A binder for the SET domain-containing protein-lysine N-methyltransferase of Flavobacterium faces a mixed chemical problem. The site sets aromatic and aliphatic side chains among charged groups and loop backbone, so covering its greasy parts risks stripping water from polar atoms that then need new partners.

Target sequence: MRSFFSYFKKFKSDKNIFFVTKPNNSIYVAISTIHGRGVFAQHPIKVGSIIEECPIIKMKLQEMTVRKHMLLNYYAFMIDEQSEYTGIALGYGSLYNHSDNCNAIYYFNKDKELMIFEAVQPIAKDEEITINYLGPESAGQSIESWFNKPEL

Starting minibinder, 83 residues long: MRVRRYRVDMPGDVRLNIVRIDDTIVVRILSPSRRTGRYTGVPLVVEPDPDGARIAAASLLARAQPEAAQRIAELAVEVVRRD

All structures here are predicted, and every verdict on binding is computed from their interfaces rather than measured. Each variant is compared with the parent sequence, meaning the best design up to that point. Target residues are labelled as such, and all others belong to the binder.

## Positions 12, 39 and 71

Threonine in place of loop residue Gly12, methionine in place of Tyr39 on strand 4 and histidine in place of Arg71 on helix 2 are together expected to reduce affinity sharply. In the parent sequence, Arg71 forms a salt bridge with target Glu144 and rests against target Phe147, while the other two make no consistent contact. Losing the arginine may matter, but the variant cannot be placed reliably on the target, so the cause stays open. The changes are discarded.

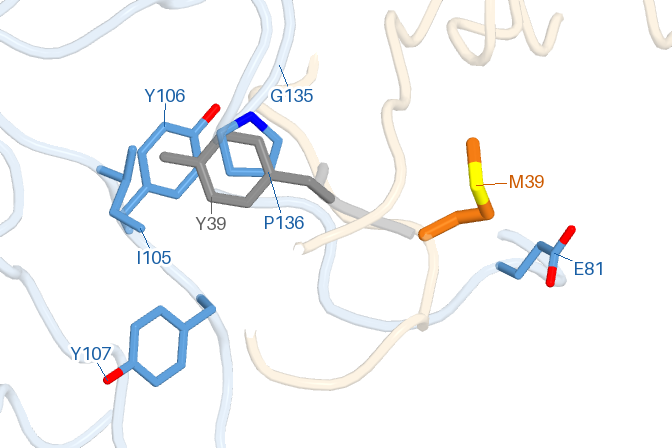
Methionine (orange) in place of Tyr39 (gray), with target residues including Glu81, Tyr107 and Pro136 in blue. Dashes in these pictures mark polar contacts in a single prediction; the discussion ignores those that don't recur across predictions.

## Phenylalanine at 30

Phenylalanine in place of Leu30, on strand 3, leaves predicted affinity about the same. Leucine touches target Glu81, and the ring also reaches target Asp80. These acidic neighbours probably offer a larger hydrophobe little, and leucine stays.

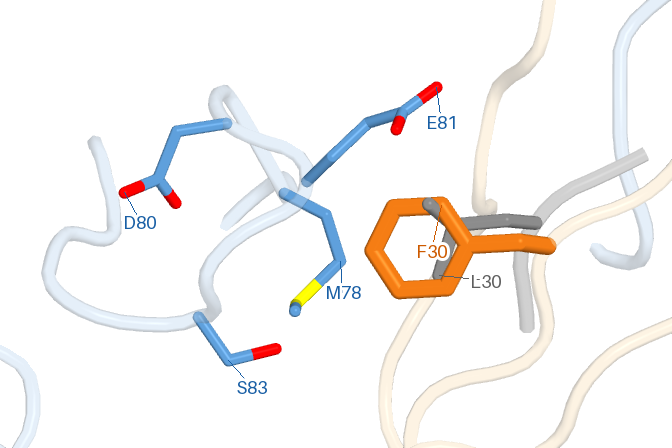
Phenylalanine in place of Leu30, beside target Met78, Asp80 and Glu81.

## Alanine at 42

With alanine in place of Val42 on strand 4, the variant is predicted to bind about as tightly. Alanine loses valine's contact with target Phe77 but still touches target Tyr133 and keeps the hydrogen bond between their backbones, which may explain the tolerance. Valine is retained.

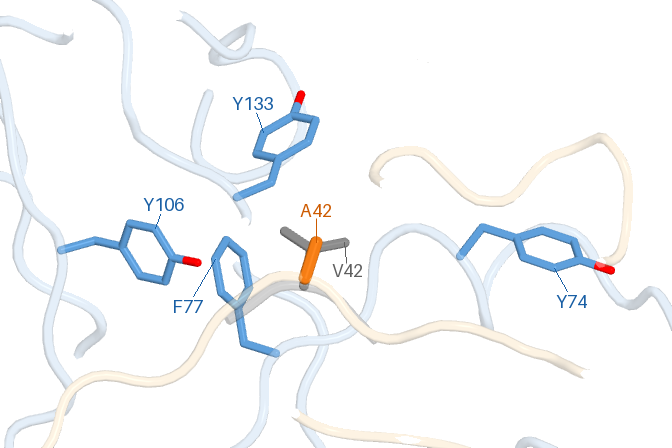
Alanine in place of Val42, near target Phe77 and Tyr133.

## Positions 47, 58 and 68

This variant has aspartate in place of Glu47 on strand 4, valine in place of loop residue Ala58 and leucine in place of Ala68 on helix 2. Expected affinity hardly moves. Asp47 forms a salt bridge with target Lys68, Val58 adds target Leu71, and Leu68 extends beyond target Ile143 to target Leu134 and Phe147. Losses elsewhere, including Thr40's hydrogen bond to the target backbone, may offset these gains. None of the changes is kept.

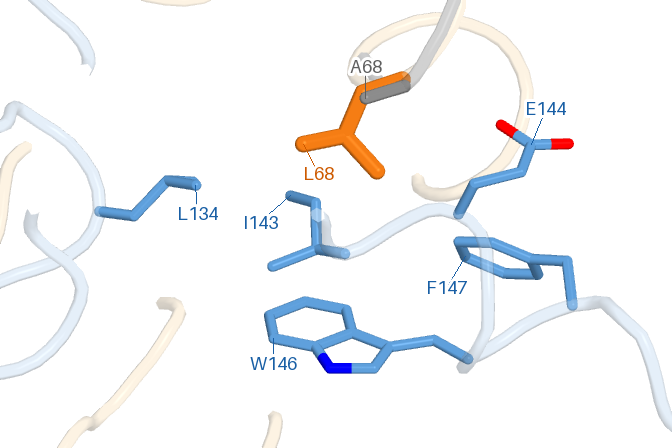
Leucine in place of Ala68, among target Leu134, Ile143 and Phe147.

## Threonine at 33

Threonine in place of Ser33, on strand 3, is predicted to be neutral. A hydrogen bond to target Glu137 becomes a simple contact, while neighbouring Arg34 gains a salt bridge to that glutamate, perhaps compensating. Serine stays.

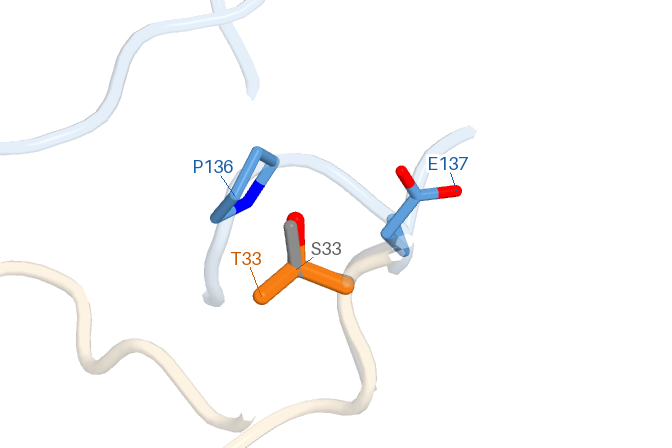
Threonine in place of Ser33, beside target Pro136 and Glu137.

## Glutamine at 1

Glutamine in place of Met1, in the terminal loop, is expected to leave affinity much as it is. Both lie against target Gln62, suggesting that this contact does not require a hydrophobic side chain. The parent sequence stands.

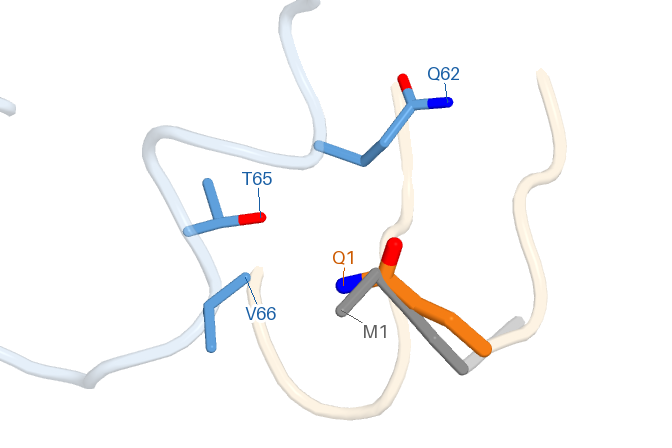
Glutamine in place of Met1, near target Gln62, Thr65 and Val66.

## Valine at 39

Valine in place of Tyr39 makes little difference to predicted binding. It meets target Tyr107 and Pro136, where tyrosine has no regular partner, but adjacent Thr40 loses its hydrogen bond to the backbone of target Met78. The trade appears even and is not adopted.

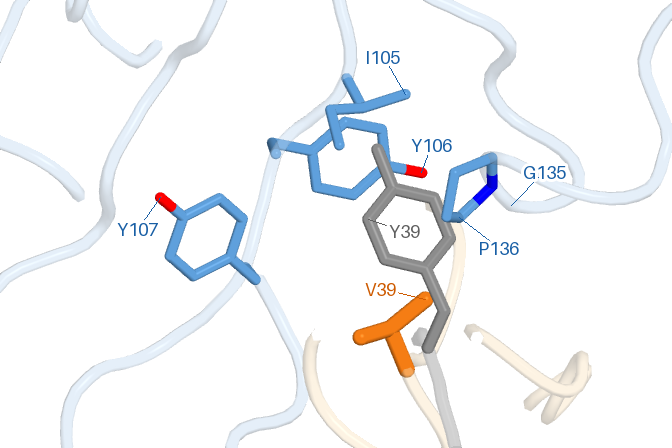
Valine in place of Tyr39, near target Tyr107 and Pro136.

## Isoleucine at 14

On strand 2, isoleucine in place of Val14 gives similar predicted affinity. Either branched side chain leans on target Trp146, and the added carbon finds no new partner. Valine remains.

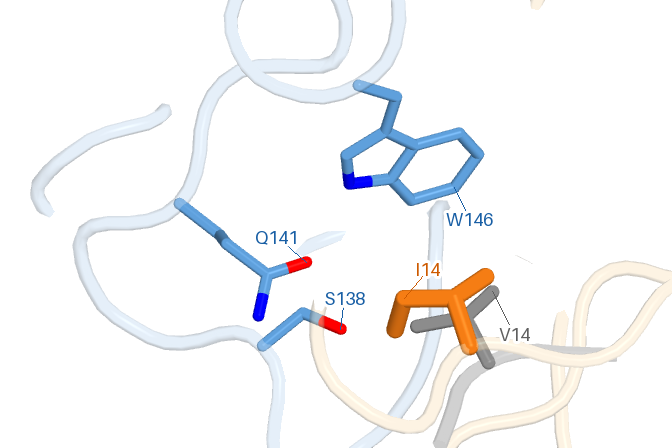
Isoleucine in place of Val14, with target Ser138, Gln141 and Trp146.

## Isoleucine at 30

Isoleucine in place of Leu30 is expected neither to enhance nor to reduce affinity. The contact with target Glu81 disappears. Since neither extending this contact with phenylalanine nor removing it matters much, it probably contributes little. Leucine is kept.

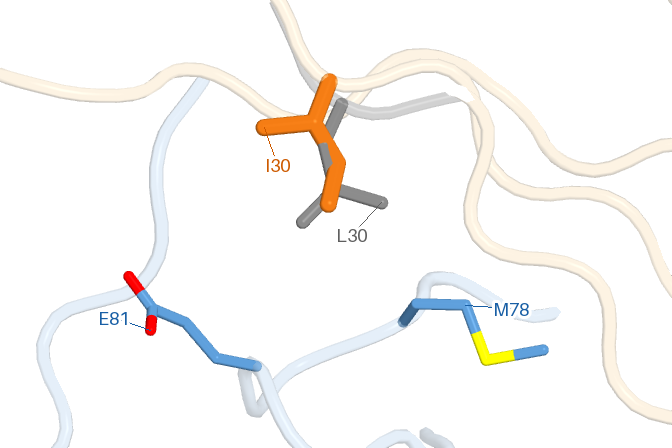
Isoleucine in place of Leu30, near target Met78 and Glu81.

## Arginine at 60

With arginine in place of Leu60 on helix 1, the variant is predicted to bind far more tightly. Leucine simply touches target Tyr75 and Tyr133. Arginine keeps those contacts, adds target Tyr74 and Phe77, and hydrogen-bonds to the backbone of target Tyr74, Tyr75, Ala76 and Ser94.

The likely reason is arginine's dual character: its long stem can lie among aromatic residues while its guanidinium tip donates hydrogen bonds to backbone carbonyls, which leucine cannot do. The gain comes despite the loss of Val42's backbone hydrogen bond and Arg71's salt bridge. This variant becomes the parent sequence.

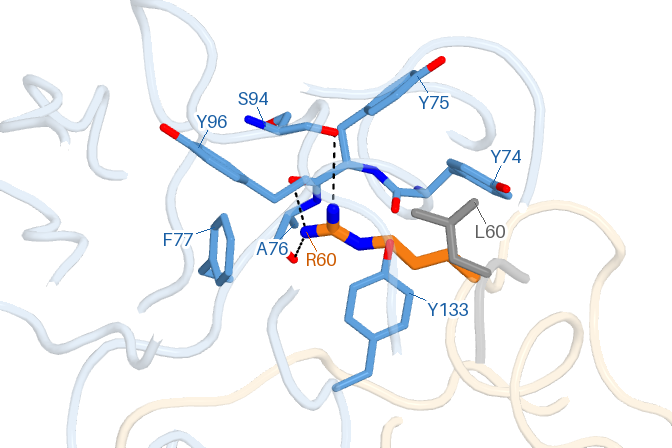
Arginine in place of Leu60, among target Tyr74, Tyr75, Ala76, Phe77, Ser94 and Tyr133.

## Arginine at 65

Arginine in place of Gln65, in the loop between the helices, is expected to enhance affinity. Glutamine hydrogen-bonds to target His98 and Asp100. Arginine stays against the histidine and forms salt bridges with target Asp100 and Glu144, so a positive charge seems to suit this acidic spot better than a neutral amide. The change is carried forward.

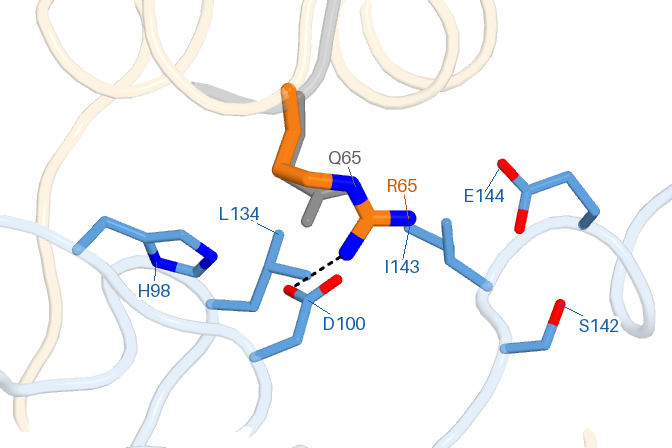
Arginine in place of Gln65, with target His98, Asp100 and Glu144.

## Tryptophan at 39

Predicted affinity holds level with tryptophan in place of Tyr39. Tyrosine has no persistent contact here, whereas the indole lies along target Ile79, Asp80 and Glu81. Covering this largely acidic stretch may bring little hydrophobic benefit, and the parent sequence is unchanged.

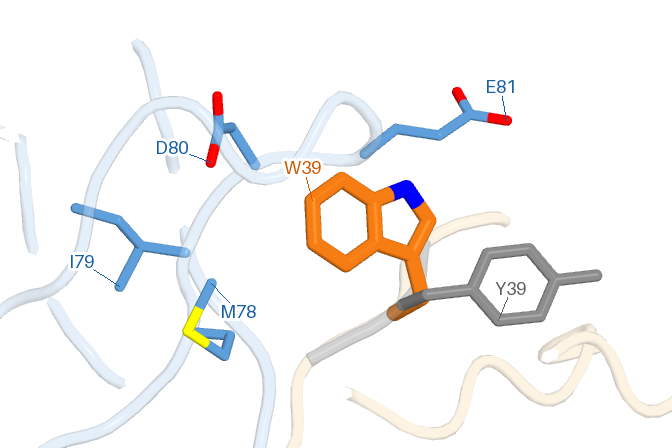
Tryptophan in place of Tyr39, alongside target Ile79, Asp80 and Glu81.

## Glutamate at 38

The variant with glutamate in place of Arg38, on strand 4, is predicted to bind more tightly. Arginine only grazes target Phe108, while glutamate settles against it and forms a salt bridge with target Lys110. Reversing the charge plausibly turns repulsion from the lysine into attraction. Elsewhere, Arg7 gains a salt bridge to target Glu81. Glu38 joins the parent sequence.

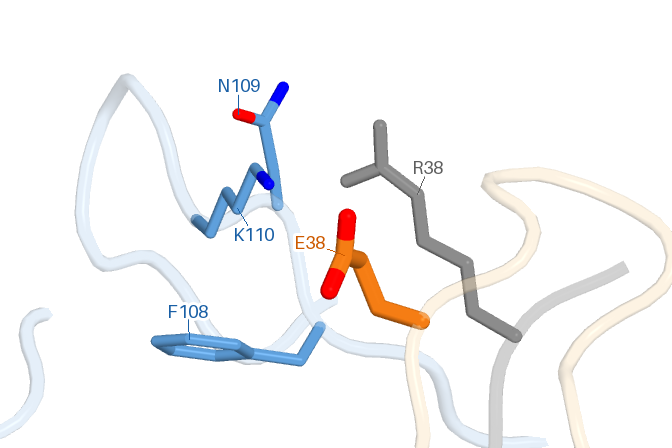
Glutamate in place of Arg38, beside target Phe108 and Lys110.

## Tryptophan at 39, beside Glu38

In this new background, tryptophan in place of Tyr39 is expected to reduce affinity. Tyrosine now shares a backbone hydrogen bond with target Asp80 and touches target Glu81. Tryptophan preserves both and adds a hydrogen bond to the glutamate, so its own contacts do not explain the decline. The cost may lie elsewhere, as Arg7 loses its salt bridge and Thr40 leaves target Met115. The variant is set aside.

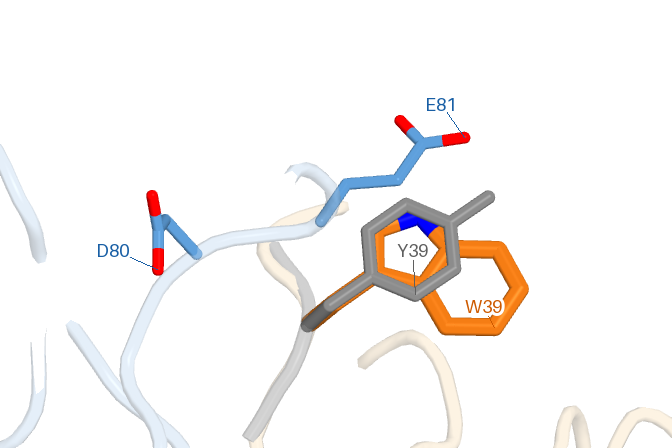
Tryptophan in place of Tyr39, next to target Asp80 and Glu81.

## Positions 17, 24 and 60

Here lysine in place of Asn17 on strand 2 accompanies leucine in place of Thr24 on strand 3 and tryptophan in place of Arg60. The variant is predicted to bind far more weakly. Trp60 retains only the contact with target Tyr133, giving up arginine's hydrogen bonds to the target backbone. Lys17 lacks asparagine's hydrogen bond to target Ser83, and Leu24 touches target Arg67 instead of target Thr65. Given the earlier gain from Arg60, its removal is the likeliest cause, though this variant does not isolate it. All three changes are dropped.

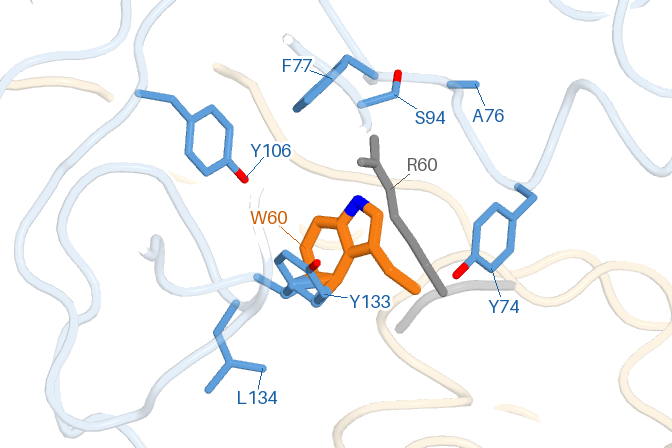
Tryptophan in place of Arg60, among target Tyr74, Ala76, Phe77 and Tyr133.

## Positions 28, 39 and 56

Glycine in place of Arg28 on strand 3, tryptophan in place of Tyr39 and valine in place of loop residue Ala56 are jointly expected to enhance affinity. Glycine gives up hydrogen bonds to target Asp80 and Ser83 and scarcely reaches target Met78, which Leu30 now touches. Trp39 keeps tyrosine's contacts. Val56 rests against target Lys68 and His69, which alanine only brushes.

Removing the bulky arginine may let the strands settle differently while valine fills a gap, but the credit cannot be divided. All three enter the parent sequence, including a tryptophan that is unfavorable on its own in the same background.

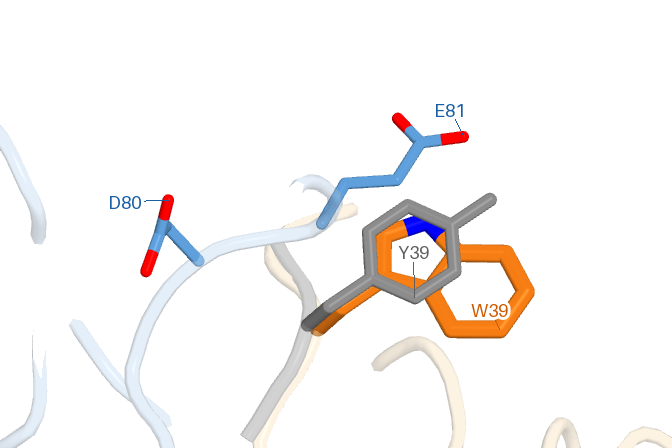
Tryptophan in place of Tyr39, with target Asp80 and Glu81.

## Positions 14, 35 and 39

Tryptophan in place of Val14, methionine in place of loop residue Arg35 and tyrosine in place of Trp39 leave expected affinity about level. Trp14 still meets target Trp146, adds target Glu137 and Ile143, and hydrogen-bonds to the backbone of target Leu134. Met35 stays on target Tyr107 but forfeits the salt bridge to target Glu118, while position 39 keeps its contacts. Gains and losses may cancel, and nothing is carried forward.

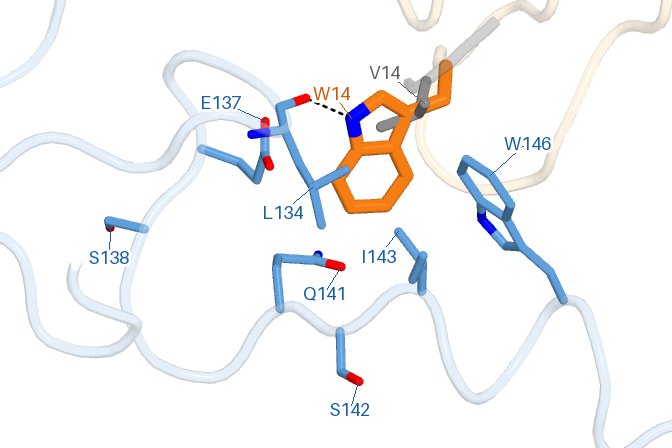
Tryptophan in place of Val14, near target Leu134, Glu137, Ile143 and Trp146.

## Positions 38, 68 and 75

With alanine in place of Glu38, leucine in place of Ala68 and isoleucine in place of Leu75 on helix 2, predicted binding is essentially unchanged. Ala38 keeps target Phe108 but loses target Lys110, with which glutamate no longer forms a salt bridge in this parent sequence. Leu68 trades target Ile143 for target Leu134 and Trp146, and Ile75 lets go of target Phe147. Contacts seem merely redistributed, and the parent sequence stands.

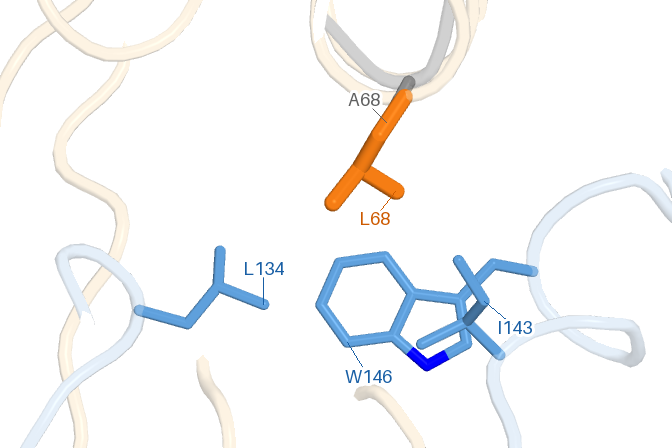
Leucine in place of Ala68, beside target Leu134, Ile143 and Trp146.

## Threonine at 63

Threonine in place of Arg63, on helix 1, is expected to have little effect on affinity. It still touches target His35 but lacks arginine's hydrogen bonds to target His35 and Tyr74. A new backbone hydrogen bond between Ala58 and target Tyr74 may compensate. Arginine stays.

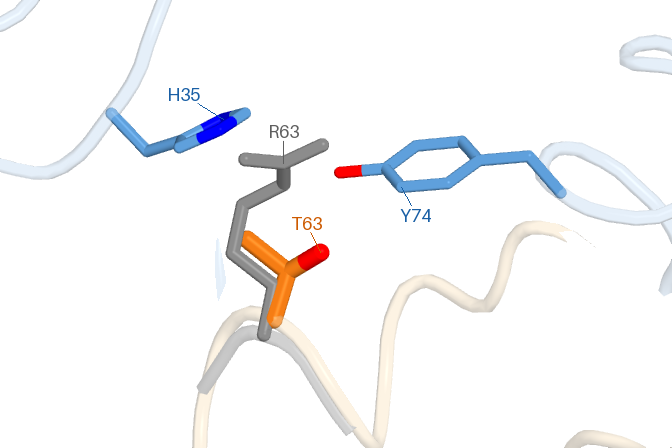
Threonine in place of Arg63, near target His35 and Tyr74.

## The resulting design

The best design overall carries Gly28, Glu38, Trp39, Val56, Arg60 and Arg65. Its interface is modelled with confidence, and it is predicted to bind far more tightly than the starting minibinder.

Final sequence: MRVRRYRVDMPGDVRLNIVRIDDTIVVGILSPSRRTGEWTGVPLVVEPDPDGARIVAASRLARARPEAAQRIAELAVEVVRRD

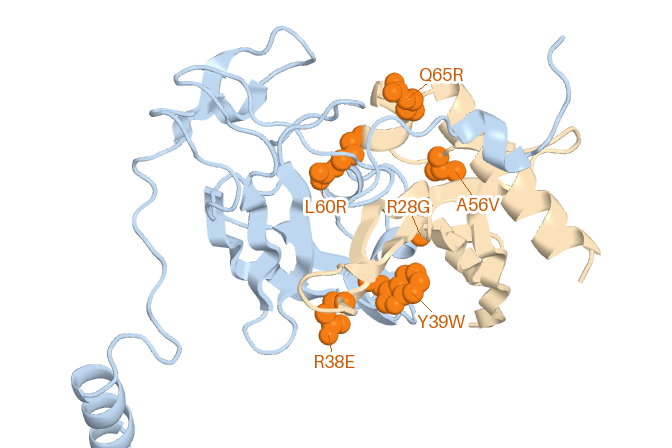
The final complex, with the target in pale blue, the binder in pale orange and side chains that differ from the start as orange spheres.

Above all, the predictions favor arginine at position 60, where it both lies among the target's aromatic residues and hydrogen-bonds to the backbone of target Tyr74 and Tyr75. They also favor matching local charge, with arginine at 65 facing target Asp100 and glutamate at 38 beside target Lys110. At 38, removing the positive charge may matter as much as adding a negative one, since the salt bridge does not persist and alanine is tolerated in a combined variant.

Around these positions, Trp39 and Gly41 pair with the backbone of target Asp80 and Met78, and hydrophobic side chains at 10, 14, 29, 61, 68, 72 and 75 cover the patch formed by target Leu134, Ile143, Trp146 and Phe147. Gly28, Trp39 and Val56 are supported only as a set.

The predictions argue against leucine or, less directly, tryptophan at 60, and against arginine at 38. They give little reason to add bulk merely to gain contacts, as variants with larger side chains at 14, 30 and 68 bring no clear benefit. They also favor judging each change in its current background, because the same tryptophan at 39 can be neutral, unfavorable or part of an improvement.